Mutating an antibody Fv against a DUF3502 protein

The target, a DUF3502 domain-containing protein from Lachnospiraceae (possibly one domain of it): MINMPPPVDTLVPGLAFEGEDAKIVTEGTLTIGGYVSQAQVQFIDGNLDIEKDWDAYIQKLKDMGVEEYIAAYQRGYDAYMAAAEAAGN

The starting Fv: VH: EVQLVESGGGLVQPGGSLRLSCAASGFTISNYGMHWVRQAPGKGLEWVASINPFGGSTSYADSVKGRFTISADTSKNTAYLQMNSLRAEDTAVYYCARGRYTDDGKPPFNNTPLAYWGQGTLVTVSS VL: DIQMTQSPSSLSASVGDRVTITCRASQSVFYALAWYQQKPGKAPKLLIYSAYRLQSGVPSRFSGSRSGTDFTLTISSLQPEDFATYYCQQGKSEPLTFGQGTKVEIK

Predicted complex (target, then binder):
């Protein structure tokens, strides 16, 4: 089984992000998601090799800001879950 | 201590060939992405070629595709740039570089922020 | 290809000045931007990676920031050893590209 990073273009519908996090998520969805989609095609068609290219691919995502993207998304999700919990869900 | 030492530069005629070497110490070269960056006299920096770790993908600037080949030899802990069909515009100081990796317990990665550089080797292509 | 437009091409400054150098990407590179310092006859030295992260061993007077496709390198109080040429570099996609450089000179 090939262990790939989570698709960055998959978002929880209805989440709202505030301030700088909204900008990070918007730009990250486009930039990181575009790169991931392009790389997935290359891994599937063999132009990238999982055994040889995986570590470079993961580091490239980090260099592009994937950790910043995930952190912003996580803050929005945590706020959403906290609001839902306070409403008695 | 991480060190990179380039060698193999010199004067060569147009159409000629030259092989640059980048001897690495302080790390195992095949575990990291390696890069060649050049700088023409009085000009800025230009990326030339990259090789991913573990014999992974290679990539090249359009200006050198089909003429230059990047490779690495783990047994000698050395990266190479084979340069064929050289032209006057290839005249430059050629640097080898390795990506950033600061955490000892993490796997080596190809890292485009270039934290380690050699001193450079001058290639002059002239009649 | 992603073009990196760096400004100014050169500037003159005195020790203690606040210096700001900018770099604009022709398309989004998100956080994939690095800054380098180069002194004559020497290899470049990495200062900033991931747009804002300080490389180990680099003095805290150096900082980087990002606003969309605009990136800024700031030296809060210029020191004598900071007179050099500075380059930005995008790492999002190949070909990896550098700005044309900014030479910081003694006033």
């Amino acid at each position: 089984m090939i262990n790939m990073p989570p698709p960055v273009d998959t978002l929880v519908p209805g989440l709202a992000f505030e301030g700088e996090d909204a900008k990070i998520v918007t730009e990250g969805t486009l930039t990181i998601g575009g790169y991931v989609s392009q790389a997935q095609v290359q891994f599937i068609d063999g132009n990238l090799d999982i055994e040889k290219d995986w570590d470079a691919y993961i580091q490239k995502l980090k260099d592009m800001g994937v950790e910043e993207y995930i952190a912003a998304y996580q803050r929005g999700y945590d706020a959403y879950m906290a609001a839902a919990e306070a409403a008695g869900n | 201590e991480v060190q990179l030492v380039e060698s193999g530069g010199g004067l060569v005629q147009p159409g000629g060939s030259l092989r640059l070497s980048c001897a690495a110490s302080g790390f195992t070269i095949s575990n990291y992405g390696m890069h060649w960056v050049r700088q023409a006299p009085g000009k800025g920096l230009e990326w030339v070629a990259s090789i991913n770790p573990f014999g992974g993908s290679t990539s090249y600037a359009d200006s050198v595709k089909g003429r230059f080949t990047i490779s690495a030899d783990t047994s000698k802990n050395t990266a190479y740039l084979q340069m064929n069909s050289l032209r006057a515009e290839d005249t430059a100081v050629y640097y080898c570089a390795r990506g950033r990796y600061t955490d000892d317990g993490k796997p080596p990665f190809n890292n485009t922020p270039l934290a380690y550089w050699g001193q450079g080797t001058l290639v002059t292509v002239s009649s | 290809d992603i073009q990196m437009t760096q400004s100014p091409s050169s500037l003159s400054a005195s020790v203690g000045d606040r210096v700001t150098i900018t770099c604009r990407a022709s398309q989004s590179v998100f956080y994939a931007l690095a800054w380098y310092q180069q002194k004559p006859g020497k290899a470049p030295k990495l200062l900033i990676y991931s747009a804002y992260r300080l490389q180990s061993g680099v003095p805290s007077r150096f900082s980087g920031s990002r606003s969309g496709t605009d990136f800024t390198l700031t030296i809060s109080s210029l020191q004598p050893e900071d007179f050099a040429t500075y380059y930005c570099q995008q790492g999002k996609s190949e070909p990896l590209t550098f700005g044309q450089g900014t030479k910081v000179e003694i006033k």

HC and LC mark the antibody's heavy and light chains, each numbered sequentially, and target residues are labelled as such. All structures and binding effects here are model predictions, so experiments might tell a different story.

The site is mostly helical, with hydrophobic residues among many acidic ones. At the start, LC F30 in CDR-L1 lies against target I24, E27, G28, T31, I32, G65 and Y69. LC R66 and R53 form salt bridges with target E27 and E68, respectively, while HC P113 in CDR-H3 rests on target D63. The starting design is the first running best.

1. Q: What does HC N111L do together with LC F30N/K92F? A: Computed binding goes down. LC F30 covers a largely nonpolar patch, and LC K92 leans on target T31, whereas HC N111 only grazes the target. The variant has no reliable pose, but a small, polar asparagine is plausibly a poor substitute for the ring.

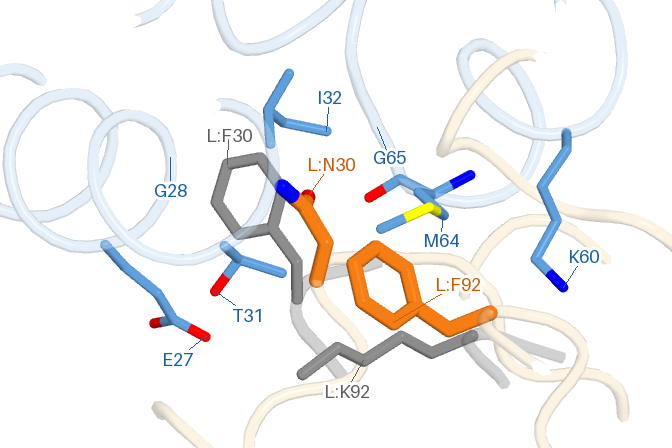
LC F30N/K92F overlaid on the earlier pose near target T31, I32 and M64, with old side chains gray, new ones orange and target residues blue. In every panel, a dashed line is a polar contact in that particular model; a bond that most other predictions lack is treated as absent in the text.

2. Q: How does HC G56L/P108S/N110R fare? A: It is predicted to impair binding. HC G56 in CDR-H2 and P108 in CDR-H3 have no lasting target contact, and HC N110 just brushes target A56. With the new pose uncertain, contacts explain little, though replacing glycine and proline can change a loop's shape.

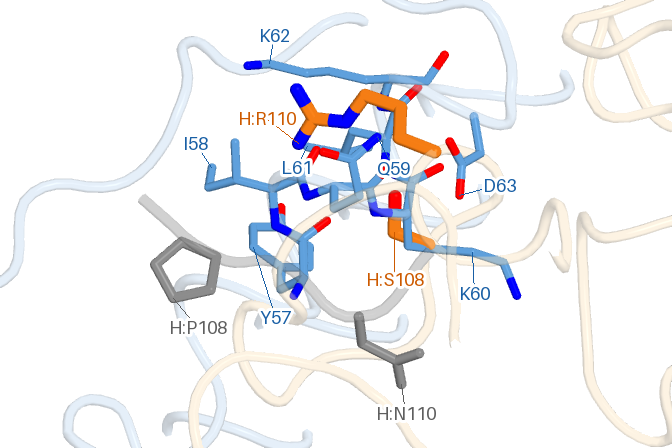
HC P108S/N110R overlaid on the earlier pose near target Q59, K60 and D63.

3. Q: What about HC N111F with LC V29I/F30R? A: The model predicts a destabilized complex and cannot place the Fv reliably. Of the three original residues, only LC F30 makes substantial contact. Arginine might pair with target E27, but it would probably also put charge against target I24 and I32.

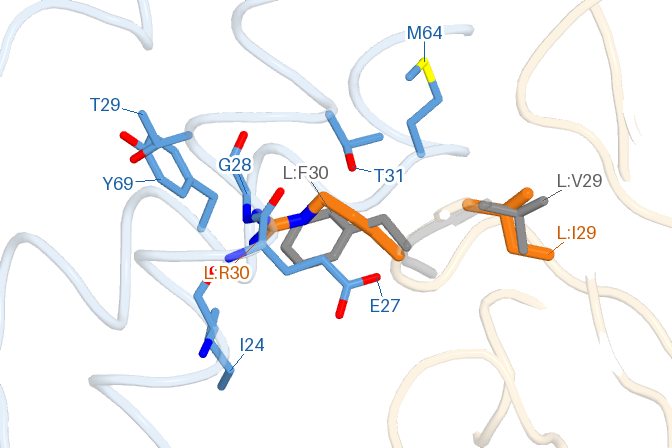
LC V29I/F30R overlaid on the earlier pose near target I24, E27 and Y69.

4. Q: Where does LC F30L/Y31H/S50H take us? A: Computed binding falls, and the pose is unresolved. Leucine stays hydrophobic but offers less surface than F30. LC Y31 lies on target G65 and E68, with a backbone hydrogen bond to M64, while LC S50 skims target K62 and D63. Any of the three mutations could be responsible.

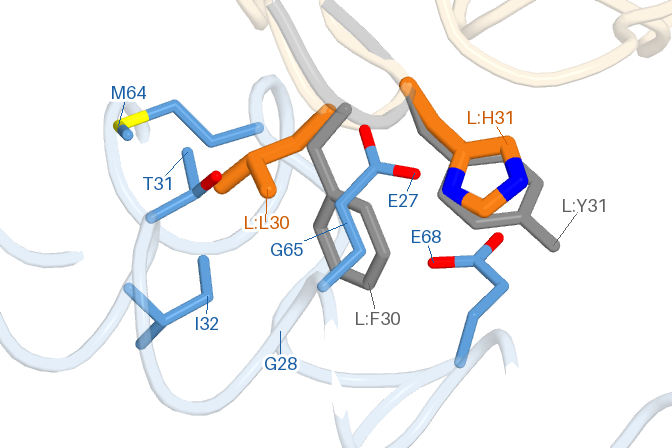
LC F30L/Y31H overlaid on the earlier pose near target I32, M64 and E68.

5. Q: What happens with HC T112V alone? A: It is predicted to impair binding. This CDR-H3 threonine makes no persistent target contact, and the variant lacks a dependable pose, so contacts give no reason. Valine has a similar shape but no hydroxyl, which may matter within the loop.

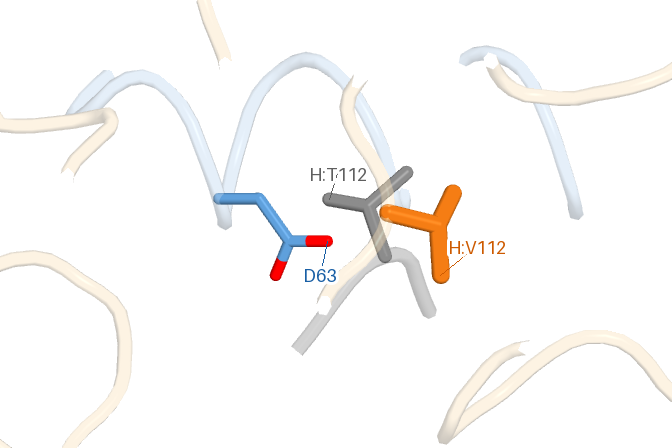
HC T112V near target D63.

6. Q: And its neighbour, HC P113H? A: Computed binding drops, leaving the placement in doubt. Proline rests against target D63 and restricts the CDR-H3 backbone. Histidine could in principle hydrogen-bond to an aspartate, but the result suggests that proline's compactness or rigidity counts for more.

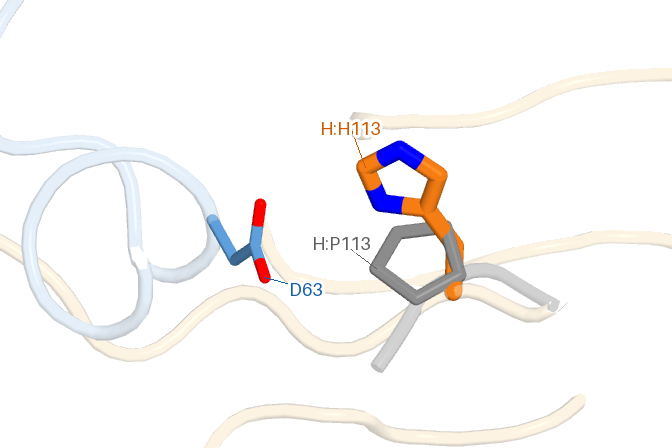
HC P113H overlaid on the earlier pose near target D63.

7. Q: What comes of HC S57Q with LC A32Y/Y52R? A: The combination is predicted to destabilize the complex. LC A32 touches target M64, LC Y52 in CDR-L2 hydrogen-bonds to target E68, and HC S57 has no regular contact. Tyrosine may fit poorly at LC 32, though no trustworthy pose confirms this.

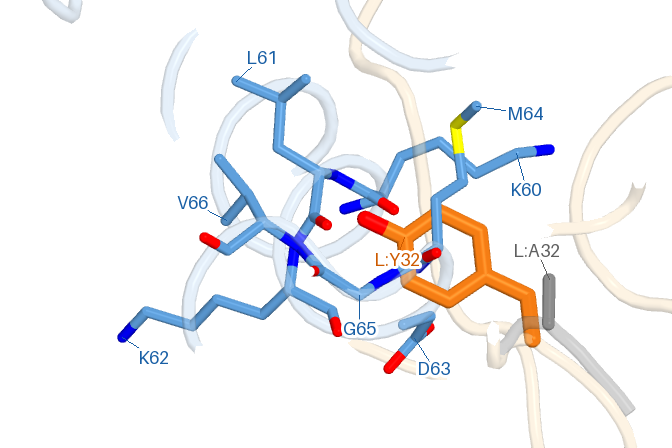
LC A32Y overlaid on the earlier pose near target D63, M64 and G65.

8. Q: How does HC N111T/T112R/P113Y compare? A: Computed binding goes down, with no settled pose. The variant gives up the proline next to target D63 and puts two large side chains into CDR-H3. It agrees with variants 5 and 6 in suggesting that this stretch is sensitive.

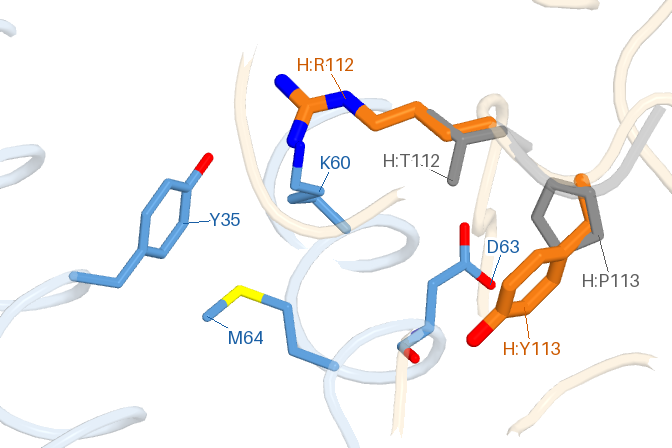
HC T112R/P113Y overlaid on the earlier pose near target K60, D63 and M64.

9. Q: What does HC F109H do? A: Computed binding stays about the same, and the starting design remains the running best. This CDR-H3 ring has no consistent target contact here, so a more polar ring may have little to disturb. The variant's pose is uncertain, however.

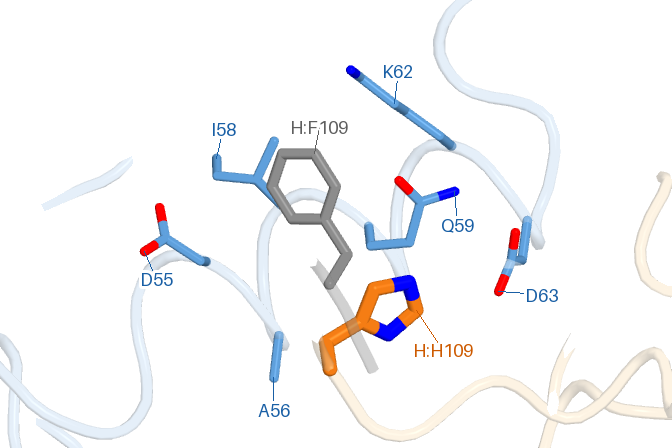
HC F109H near target A56, Q59 and D63.

10. Q: What about HC G56I/S57D with LC S93F? A: The trio is predicted to impair binding. None of these CDR-H2 and CDR-L3 positions holds a steady contact beforehand, and no reliable pose emerges afterwards. The contacts leave this result unexplained.

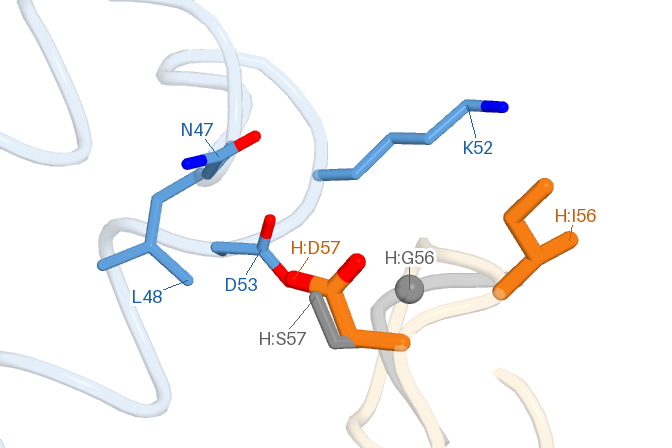
HC G56I/S57D overlaid on the earlier pose near target L48, K52 and D53.

11. Q: What follows from HC D104N/P108L with LC Y52L? A: Computed binding goes up, and all three mutations enter the running best. The pose shifts, and HC N104 now grazes target L48, while HC L108 has no stable contact. LC L52 still lies on target E68, without tyrosine's hydrogen bond. Also lost are the backbone bonds from LC Y31 and G91 to target M64 and K60, and the LC K92 contact with target T31. These changes hardly explain the gain, although removing a negative charge may help near an acidic target.

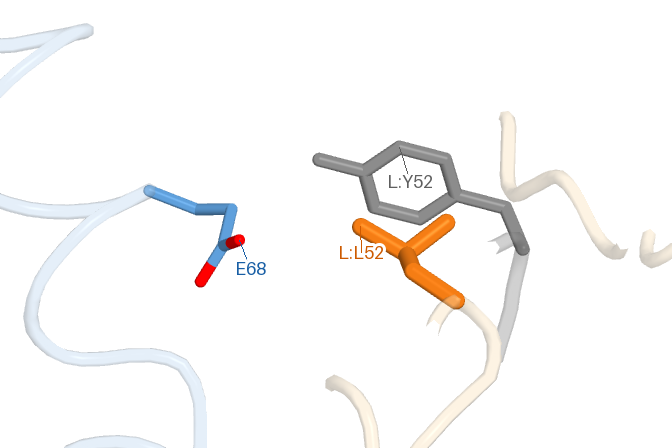
LC Y52L near target E68.

12. Q: How does HC K106H with LC Y31L/A32L fare? A: It is predicted to stabilize the complex and becomes the running best. HC H106 settles against target Q42 and L48, where lysine only brushed Y35 and Q42. LC L31 keeps target G65 and E68 and adds I24, while LC L32 reaches target M64, which alanine no longer held. LC R66 also meets target I24, and LC S50 loses its packing against target D63. Better hydrophobic fit is a likely reason, though no mutation is isolated.

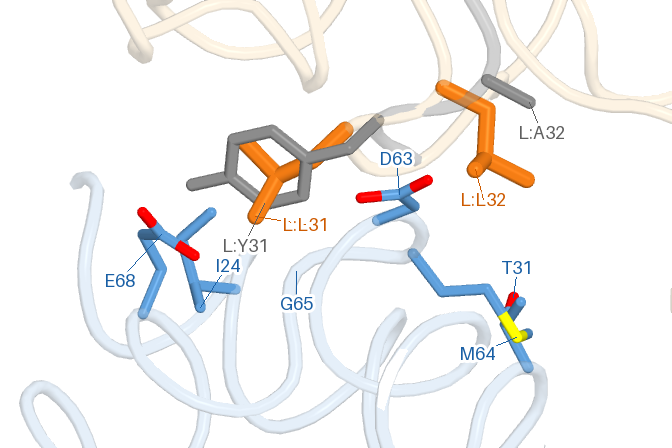
LC Y31L/A32L near target I24, M64, G65 and E68.

13. Q: What does HC T102D do by itself? A: It is predicted to improve binding and is carried forward. Threonine had no lasting contact, and aspartate only skims target A56. Elsewhere, LC F30 gains target M64 and HC H106 loses target Q42. The effect may be indirect, perhaps through the shape of CDR-H3.

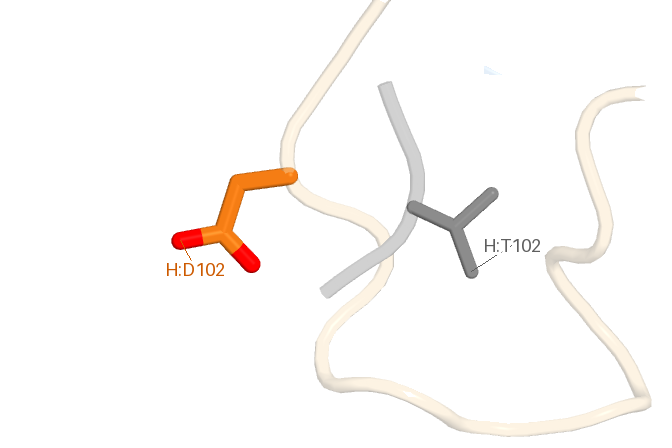
HC T102D, with no target residue close enough to be drawn.

14. Q: What about HC N110P with LC F30R/R53Y? A: Computed binding falls sharply, with no dependable pose. In the running best, HC N110 hydrogen-bonds to target K60 through backbone and side chain, and proline lacks its polar side chain. Tyrosine cannot reproduce the LC R53 salt bridges to target E67 and E68, and the LC F30 ring is gone too. Each loss could contribute.

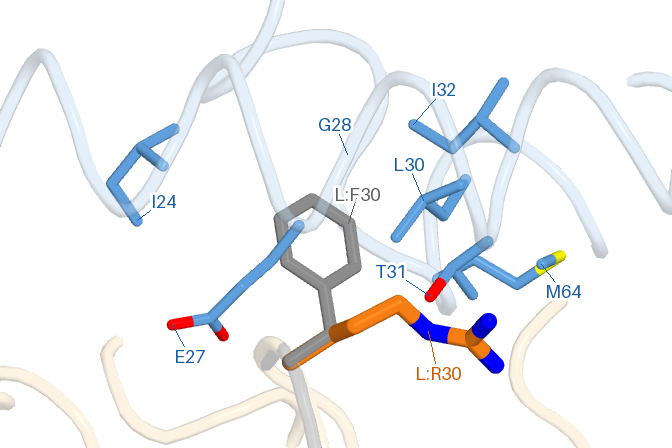
LC F30R overlaid on the earlier pose near target I24, I32 and M64.

15. Q: Where does HC D102Q with LC S28R/L31D lead? A: It is predicted to destabilize the complex greatly, and the pose is unresolved. The variant removes the helpful HC D102 and the LC S28 hydroxyl that bonds to target E27. Aspartate at LC 31 would also face target I24 and E68, probably trading hydrophobic contact for repulsion.

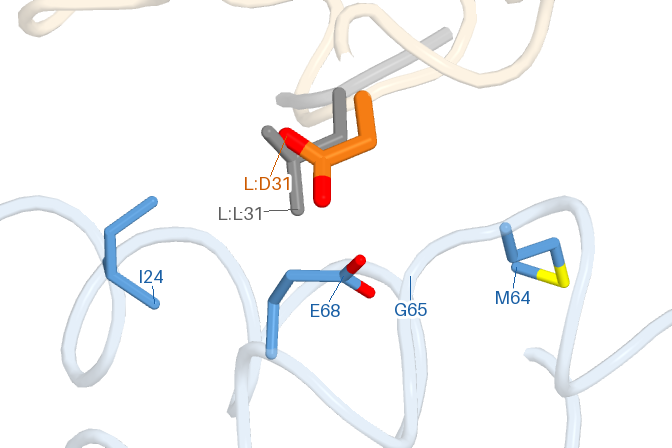
LC L31D overlaid on the earlier pose near target I24, G65 and E68.

16. Q: How does HC D103E with LC F30W/Y49H compare? A: Computed binding goes down steeply. HC D103 only grazes target A56, and the framework residue LC Y49 lies on target D63. Tryptophan may be too large for the LC F30 patch, but three mutations and an uncertain pose leave the cause open.

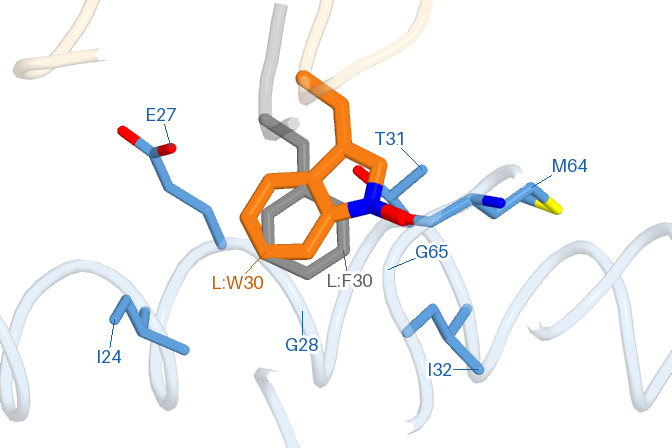
LC F30W near target I24, T31, I32 and M64.

The overall best is variant 13, carrying HC T102D/D104N/K106H/P108L and LC Y31L/A32L/Y52L. Its predicted binding is far better than the start's, and its interface is modelled with confidence.

Its sequence: VH: EVQLVESGGGLVQPGGSLRLSCAASGFTISNYGMHWVRQAPGKGLEWVASINPFGGSTSYADSVKGRFTISADTSKNTAYLQMNSLRAEDTAVYYCARGRYDDNGHPLFNNTPLAYWGQGTLVTVSS VL: DIQMTQSPSSLSASVGDRVTITCRASQSVFLLLAWYQQKPGKAPKLLIYSALRLQSGVPSRFSGSRSGTDFTLTISSLQPEDFATYYCQQGKSEPLTFGQGTKVEIK

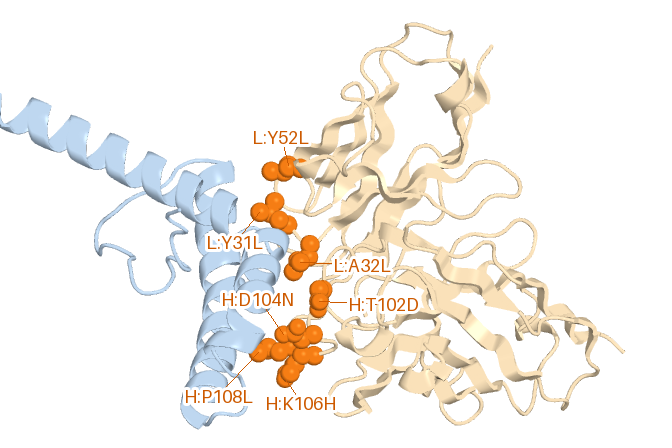
The final complex, with the target pale blue, the binder pale orange and side chains that differ from the start as orange spheres.

What, then, does this target want? The predictions favor a hydrophobic CDR-L1, with phenylalanine at LC 30 and leucines at LC 31 and 32 covering target I24, I32 and M64 between them. Around it, they favor partners for the acidic rim: LC R66 for target E20 and E27, LC S28 for E27, LC R53 for E67 and E68, and HC R100 for D63.

CDR-H3 supplies the other main surface in the final model. HC L108 meets target Y35, Q38 and A39, and HC F109, uninvolved at the start, covers target L48, D53, A56 and Y57. HC H106 also rests on target L48. Polar amides complete it, with HC N104 bonding to target K52 and D53, and HC N110 to target K60. Aspartate at HC 102 is the only gain traced to a single mutation.

The predictions argue against HC T112V and P113H, each unfavorable alone. Less certainly, since these come only in combinations, they argue against replacing LC F30, placing an acid at LC 31, or giving up HC N110 and LC R53.